# Editing a nanobody against an Aeromicrobium helix-turn-helix protein

The starting design is a nanobody that meets its target, a helix-turn-helix domain-containing protein from Aeromicrobium, mainly through CDR3.

Target sequence: MTAPKPRNPDAITLAEAAQLLGLSQIRVTRLRREGLLTRLDGYPSYSRSDVQAFIDNPWINGRQAALVLGVSHNRVCQLAQDEKIPVHQTASGHRVYRLQQLQVVANARRVRLRGERI

Starting design: QVQLVESGGGLVQPGGSLRLSCAASGSIFRINFYGWYRQAPGKQRELVAHILSDGSTDYADSVKGRFTISRDNAKNTVYLQMNSLKPEDTAVYYCNEIHFNLDADFDDPNSVYYSWGQGTQVTVSS

In silico complex, binder last:
């Protein structure tokens, strides 16, 4: 007779993670495979705290980044290539951006432009 | 489906004030961008103010110093405080949400879409 294993209170299932994020299970699985959500050992294999961190500061794509920065999608690509904005590459090589980091950059750019206009 | 409901419009005298509200129904209010647009009779809809998810704001030149956009993430509500109103401010005011679709793939051009409210009338006359 073996003692029960301790339950990980932070562990949640794929279905629970998808429900919290408001995303499809296919999308959540893709995010995990790309390294954008933490994979826990064992079952359940998702982290509630990691999911909450994603809700608060999601990874966004280049088209969404363009809107945050107020530039064209092509300009986002150029800025990322030139390392002028913070960028992360997924496991499959796609560029993704952390929303809050881009908002800091966007705010700094607007302040500089307002100062020049005065 | 996200719905936007504007309120707070009305008739005011020049120099008066109004506060517009926009209640957004939806799950990820904190990351969406919000704005107010207005359309006067016979004119094109124009931007009045935007507010980004980090609280940063931008205004049309014609309203700077008189209007203030704000958001309350706990109430899923965006506000437009309009002070020193002029007859030229007479228009239907529309709330707008720019929705980030996080379920879209990394290269999907449809990862951003827009939602509009029905509008609220603001009339400034003596």
């Amino acid at each position: 007779m073996t003692a029960p294993k301790p339950r990980n209170p932070d562990a949640i299932t794929l279905a629970e993670a998808a429900q919290l994020l408001g995303l499809s299970q296919i999308r959540v699985t893709r995010l995990r495979r790309e390294g954008l959500l933490t994979r826990l050992d064992g079952y359940p294999s998702y982290s509630r705290s990691d999911v909450q961190a994603f809700i608060d500061n999601p990874w966004i794509n280049g088209r969404q980044a363009a809107l945050v920065l107020g530039v064209s999608h092509n300009r986002v690509c150029q800025l990322a290539q030139d390392e002028k904005i913070p960028v992360h590459q997924t496991a499959s090589g796609h560029r993704v951006y952390r929303l809050q980091q881009l908002q800091v950059v966007a705010n700094a750019r607007r302040v500089r432009l307002r100062g020049e206009r005065i | 489906q996200v719905q936007l409901v504007e309120s707070g419009g009305g008739l005011v005298q020049p120099g008066g004030s109004l506060r517009l509200s926009c209640a957004a129904s939806g799950s990820i209010f904190r990351i969406n961008f919000y704005g107010w647009y207005r359309q006067a009779p016979g004119k094109q809809r124009e931007l009045v103010a935007h507010i980004l998810s980090d609280g940063s704001t931008d205004y049309a030149d014609s309203v700077k110093g008189r209007f203030t956009i704000s958001r309350d993430n706990a109430k899923n509500t965006v506000y437009l405080q309009m002070n020193s109103l002029k007859p030229e401010d007479t228009a239907v005011y529309y709330c707008n949400e720019i929705h980030f679709n996080l379920d879209a793939d990394f290269d999907d051009p449809n990862s951003v879409y827009y939602s509009w409210g029905q509008g609220t009338q603001v009339t400034v006359s003596s």

Numbering runs sequentially along each chain, not by an antibody scheme. In CDR3, F106 nestles among target residues including L36, H94 and V96, while D105 forms salt bridges with target R27 and R30. The binder's F33, F100 and V112 cover the target helix bearing Q64, L67 and V68, and CDR2 reaches target Q103 and R110. All structures and outcomes here are computed predictions, and none has been confirmed by experiment.

## 1. S111M

In CDR3, S111 hydrogen-bonds to target N61 and rests against target Q64, to which its backbone also bonds. With methionine here, the mutant ranks lower. It has no reliable placement on the target, possibly because the longer side chain fits poorly where the loop runs so close.

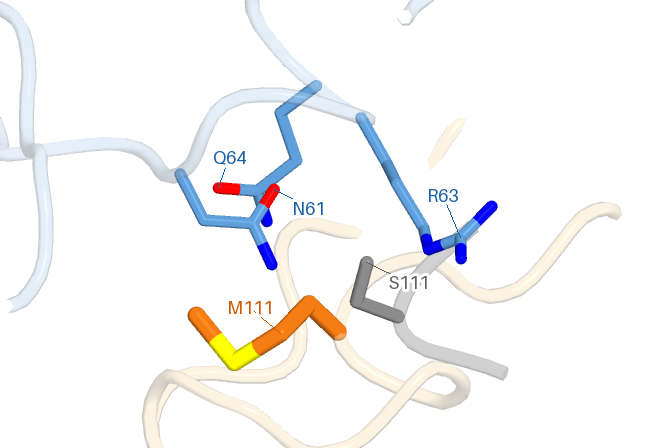
S111M beside target N61, R63 and Q64, with the old side chain in gray, the new one in orange and target residues in blue. Only one of the repeated predictions is pictured each time, with dashes for its possible hydrogen bonds; the text goes by what most predictions agree on, which may be fewer bonds.

## 2. D58N+A104G+S111A

D58 in CDR2 makes no lasting contact, the backbone of A104 hydrogen-bonds to target R27, and S111 engages target N61 and Q64. Computed binding goes down. The pose becomes uncertain; glycine may loosen CDR3, but the three effects cannot be separated.

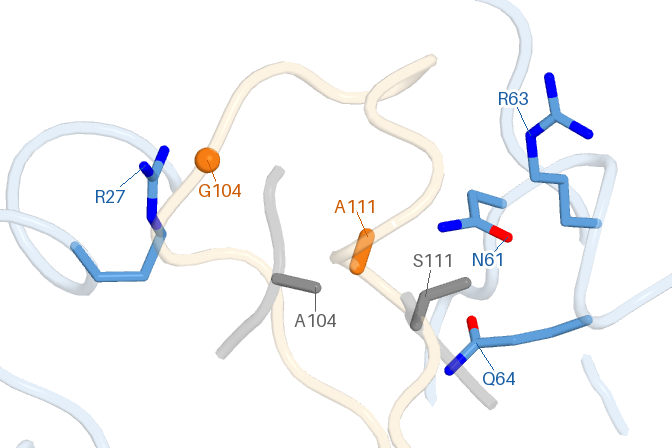
S111A and A104G with target R27, N61, R63 and Q64.

## 3. I31N+S53L+L102V

I31 in CDR1 lies against target P58 and L99, and S53 in CDR2 hydrogen-bonds to target Q103. L102 in CDR3 also touches target P58, while its backbone bonds to target R27. Together the edits are predicted to impair binding. No dependable pose emerges, and either reduced hydrophobic contact or loss of the serine hydroxyl could be responsible.

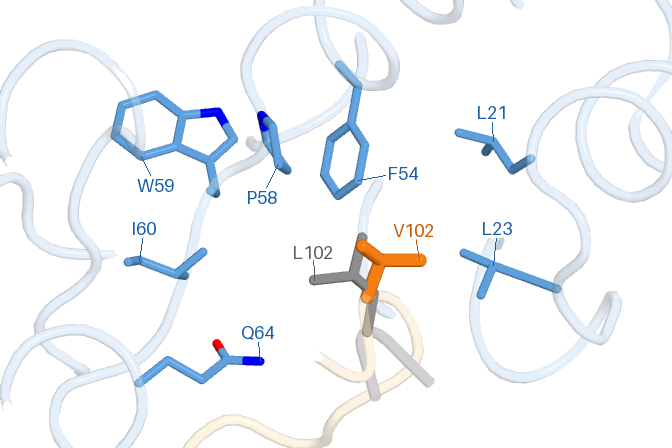
L102V among target L23, F54, P58, W59 and I60.

## 4. D54H+D107T+D108S

D54 in CDR2 leans on target Q103. In CDR3, D107 grazes target R63 and H94, and D108 grazes target N61 and R63. Replacing these aspartates is predicted to be harmless but brings no gain, so the start remains the working design. The binder takes a different pose, in which H54 contacts target D56 and L99 and hydrogen-bonds to Q103, while the binder's T107 and S108 stand clear. The new contacts may offset those given up.

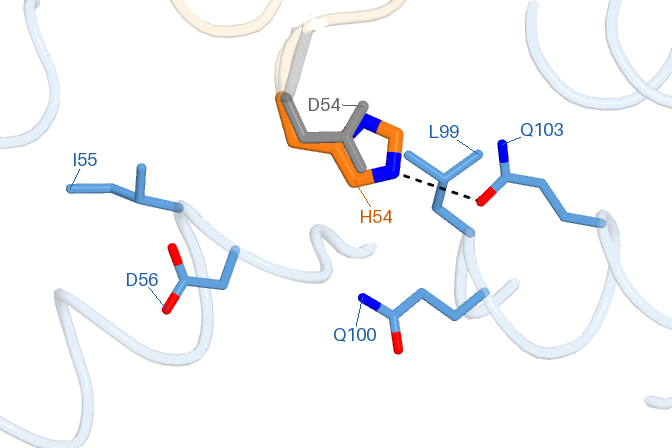
D54H near target D56, L99 and Q103, with the old binder laid onto the new pose.

## 5. F33L+S56R+F106V

F33 in CDR1 covers target L67 and V68, and S56 in CDR2 hydrogen-bonds to target N107 and R110. F106 fills a pocket lined by target R27, R30, E34, L36, T90, H94 and V96. This mutant ranks lower, and its position is unresolved. Smaller side chains probably replace the rings poorly, and the added arginine may be repelled by target R110.

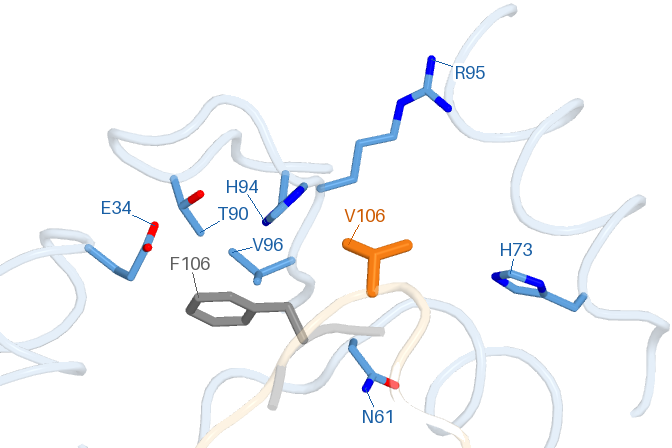
F106V with target E34, N61, T90, H94 and V96.

## 6. I28N+L52K+S111A

I28 in CDR1 only brushes target L21, as L52 in CDR2 does target R110, while S111 bonds to target N61 and Q64. Computed binding goes up sharply, and this mutant becomes the working design.

N28 stays at the margin, and K52 sits near the like charge of target R110. A111 loses the bond to target N61 but keeps its hold on Q64. Elsewhere, the backbone of binder D108 now bonds to target N61, and binder R30 bonds to the backbone of target I55. The binder's F100 and P109 lose their packing against target I60 and R63, respectively. The loops may settle more favorably, but no edit can be credited alone, and S111A was also part of the lower-ranking mutant 2.

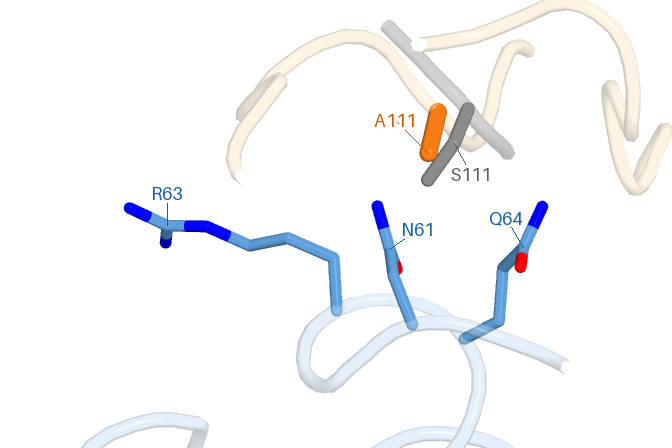
S111A beside target N61, R63 and Q64.

## 7. D54A+D107S+A111D

In the working design, D54 touches target Q103, D107 hydrogen-bonds to target H94, and A111 sits against target Q64. The combination is predicted to be very harmful and yields no trustworthy pose. Placing a charge at the closely fitted position 111 may be costly, as may removing either aspartate.

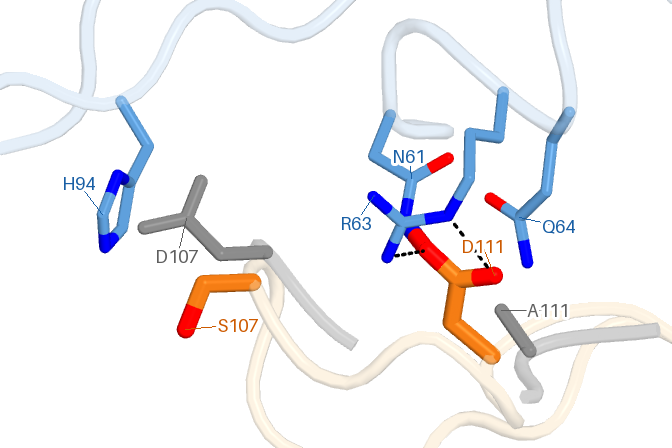
A111D and D107S with target N61, R63, Q64 and H94.

## 8. D54E+A111F+Y114L

D54 and A111 contact target Q103 and Q64, respectively, and Y114 in CDR3 skims target L67. The mutant ranks lower. E54 adds a salt bridge to target R110, F111 spreads over target R63, Q64 and L67, and L114 makes no stable contact. However, binder D103 loses a hydrogen bond to target S24, and binder F106 loses contact with target R27 and L31. The bulky new ring may nudge CDR3 out of place, so that local gains cost more elsewhere.

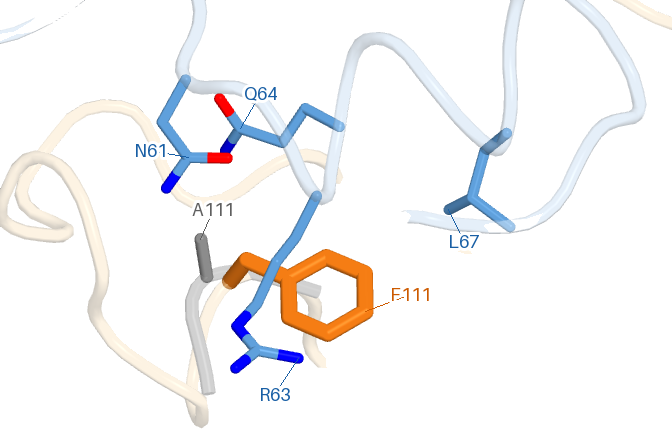
A111F with target N61, R63, Q64 and L67.

## 9. T57A+D58N+Y114N

T57 and D58 in CDR2 have no consistent partner, and Y114 has only glancing contact with target L67. These edits are predicted to be helpful, and all three pass into the working design. None of the new residues steadily engages the target, so the contacts do not explain the gain.

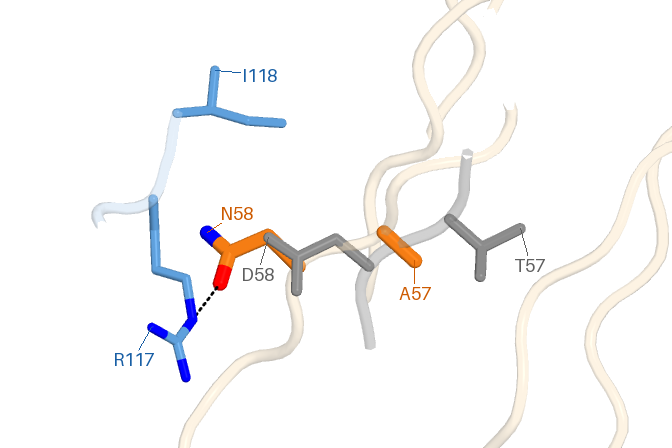
D58N and T57A with target R117 and I118.

## 10. F33M

The ring of F33 lies on target L67 and V68. Methionine in its place is predicted to impair binding. It reaches the same residues, which suggests that a flat, rigid ring covers this hydrophobic patch better than a flexible chain does.

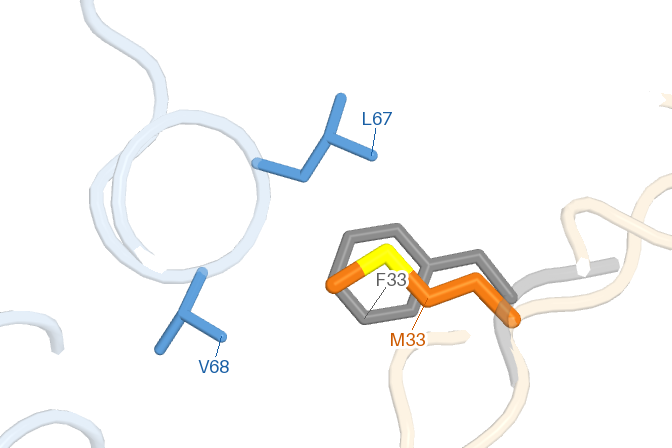
F33M against target L67 and V68.

## 11. A104V

A104 in CDR3 meets target R27 through a backbone hydrogen bond. With valine, computed binding goes down steeply. The bond survives, so the contacts do not account for the drop. A beta-branched side chain may strain the local shape of the loop.

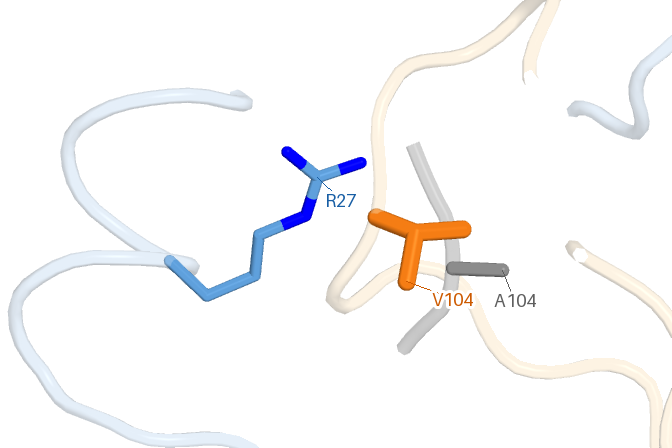
A104V next to target R27.

## 12. D54E+F100V+F106V

D54 touches target Q103 and now forms a salt bridge with target R110. F100 covers target Q64, L67 and V68, and F106 occupies its pocket, which here includes target L31. The mutant ranks far lower and cannot be placed with confidence. Shrinking both rings probably removes much buried surface, although D54E may contribute.

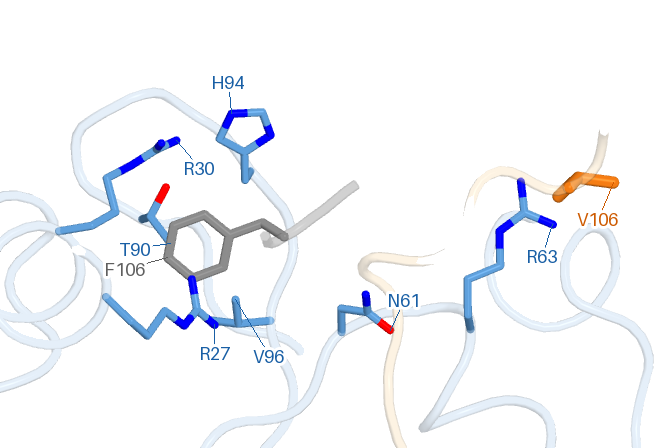
F106V among target R27, R30, T90, H94 and V96, with the mutant laid onto the earlier design's pose.

## 13. R30F+N101L+P109W

Binder R30 in CDR1 lightly touches target I55 and D56. In CDR3, the N101 backbone bonds to target Q64, and P109 just reaches target R63. The edits are predicted to impair binding severely. With no settled pose the cause is unclear, but these large hydrophobic groups may suit their partly polar surroundings poorly, and removing proline may relax the loop.

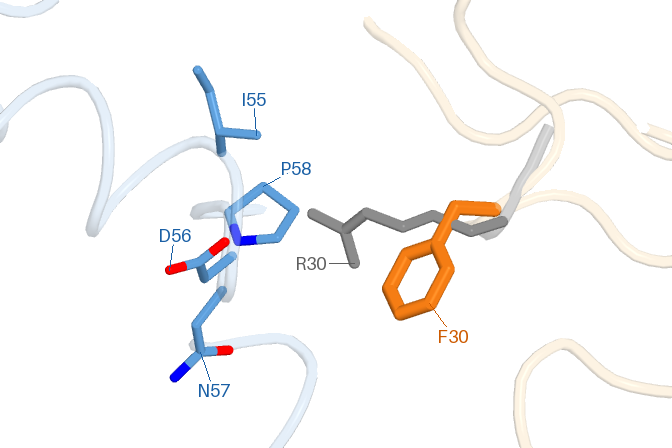
R30F near target I55, D56, N57 and P58, with the mutant laid onto the earlier design's pose.

## 14. L102W

L102 rests on target P58, with its backbone bonded to target R27. Tryptophan here sends computed binding far down. No clear pose remains, likely because the indole is too large for the space that leucine occupies.

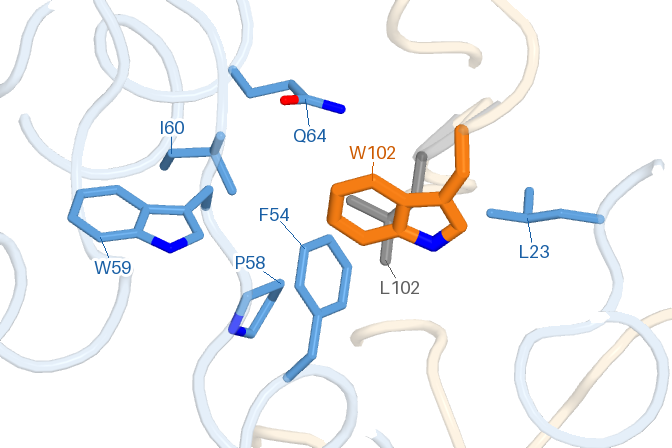
L102W among target L23, F54, P58, W59 and I60.

## 15. S53R+F106L+D108S

S53 hydrogen-bonds to target Q103, F106 fills its pocket, and the backbones of F106 and D108 bond to target N61. This set is predicted to be strongly harmful, and the binder's placement is uncertain. Leucine may be hydrophobic enough yet poorly shaped for the pocket, and arginine may crowd target Q103.

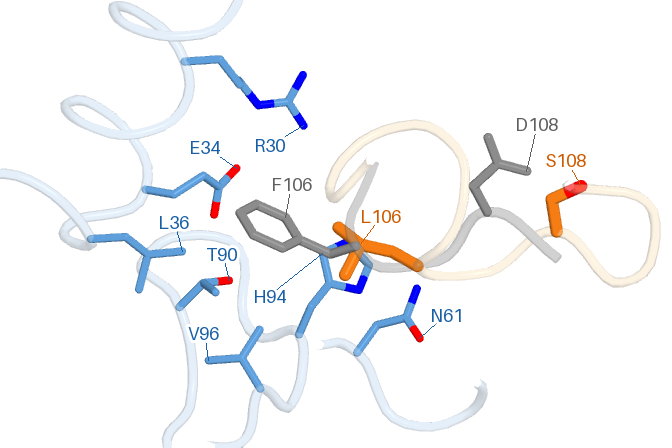
F106L and D108S with target R30, E34, L36, N61, H94 and V96.

## 16. N101T+L102I+F106M

The backbones of N101, L102 and F106 bond to target Q64, R27 and N61, respectively. L102 also touches target P58, and F106 sits in its pocket. The mutant ranks far below the working design, without a well-defined pose. Each edit roughly preserves polarity, so shape is the likelier problem: two add beta-branching and the third removes a ring.

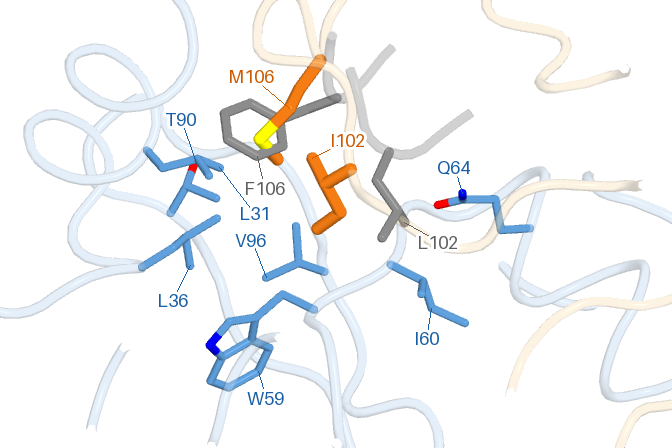
F106M and L102I with target L31, L36, W59, I60 and V96.

## 17. S56Y

In the working design, S56 in CDR2 makes only faint contact with target R110. Tyrosine is predicted to improve binding, and the edit is kept. Y56 lies against target R110, and binder K52 gains a hydrogen bond to the backbone of target L67. Aromatic rings pair well with the flat, charged end of arginine, which may explain the gain.

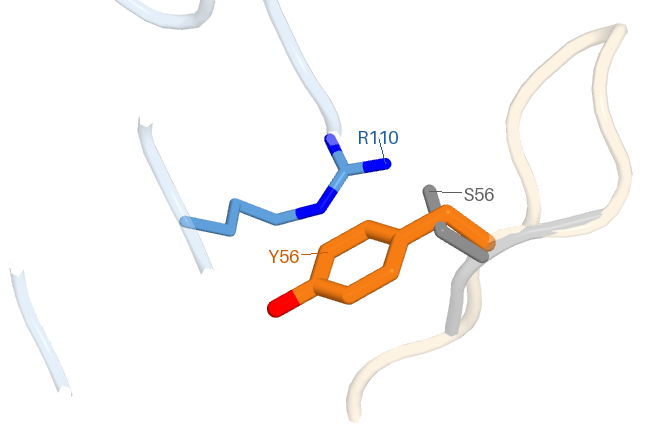
S56Y beside target R110.

## What the predictions favor

The best design overall is mutant 17, which carries I28N+L52K+S56Y+T57A+D58N+S111A+Y114N. It ranks far higher than the start, and its interface is predicted with confidence.

Final design: QVQLVESGGGLVQPGGSLRLSCAASGSNFRINFYGWYRQAPGKQRELVAHIKSDGYANYADSVKGRFTISRDNAKNTVYLQMNSLKPEDTAVYYCNEIHFNLDADFDDPNAVYNSWGQGTQVTVSS

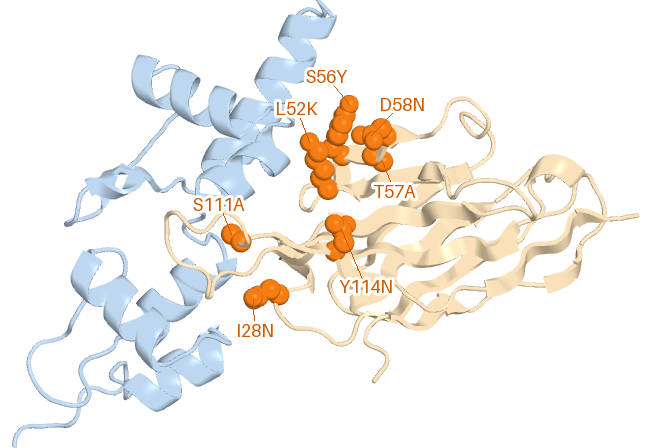
The whole final complex, with the target in pale blue, the binder in pale orange and side chains that differ from the start as orange spheres.

The predictions favor keeping binder CDR3 intact from F100 to F106. That means leucine at 102 against target P58, alanine at 104, aspartates at 103 and 105 near target S24, R27 and R30, and phenylalanine at 106 in the pocket. Binder F33 and F100 supply rings for target L67 and V68. Single edits support the choices at 33, 102 and 104. Positions 100, 101 and 106 change only in combinations, and the case for the aspartates rests on their contacts alone.

Around this core, the predictions favor a small, uncharged residue at binder position 111 and tyrosine at 56, facing target R110. The best design also uses its S53 to bond to target Q103 and its K52 to bond to the backbone of target L67 and V68, though neither is tested alone. The changes to avoid in the binder are added bulk at 102, 104 or 111, replacement of the interface phenylalanines with nonaromatic side chains and, more tentatively, a negative charge at 111.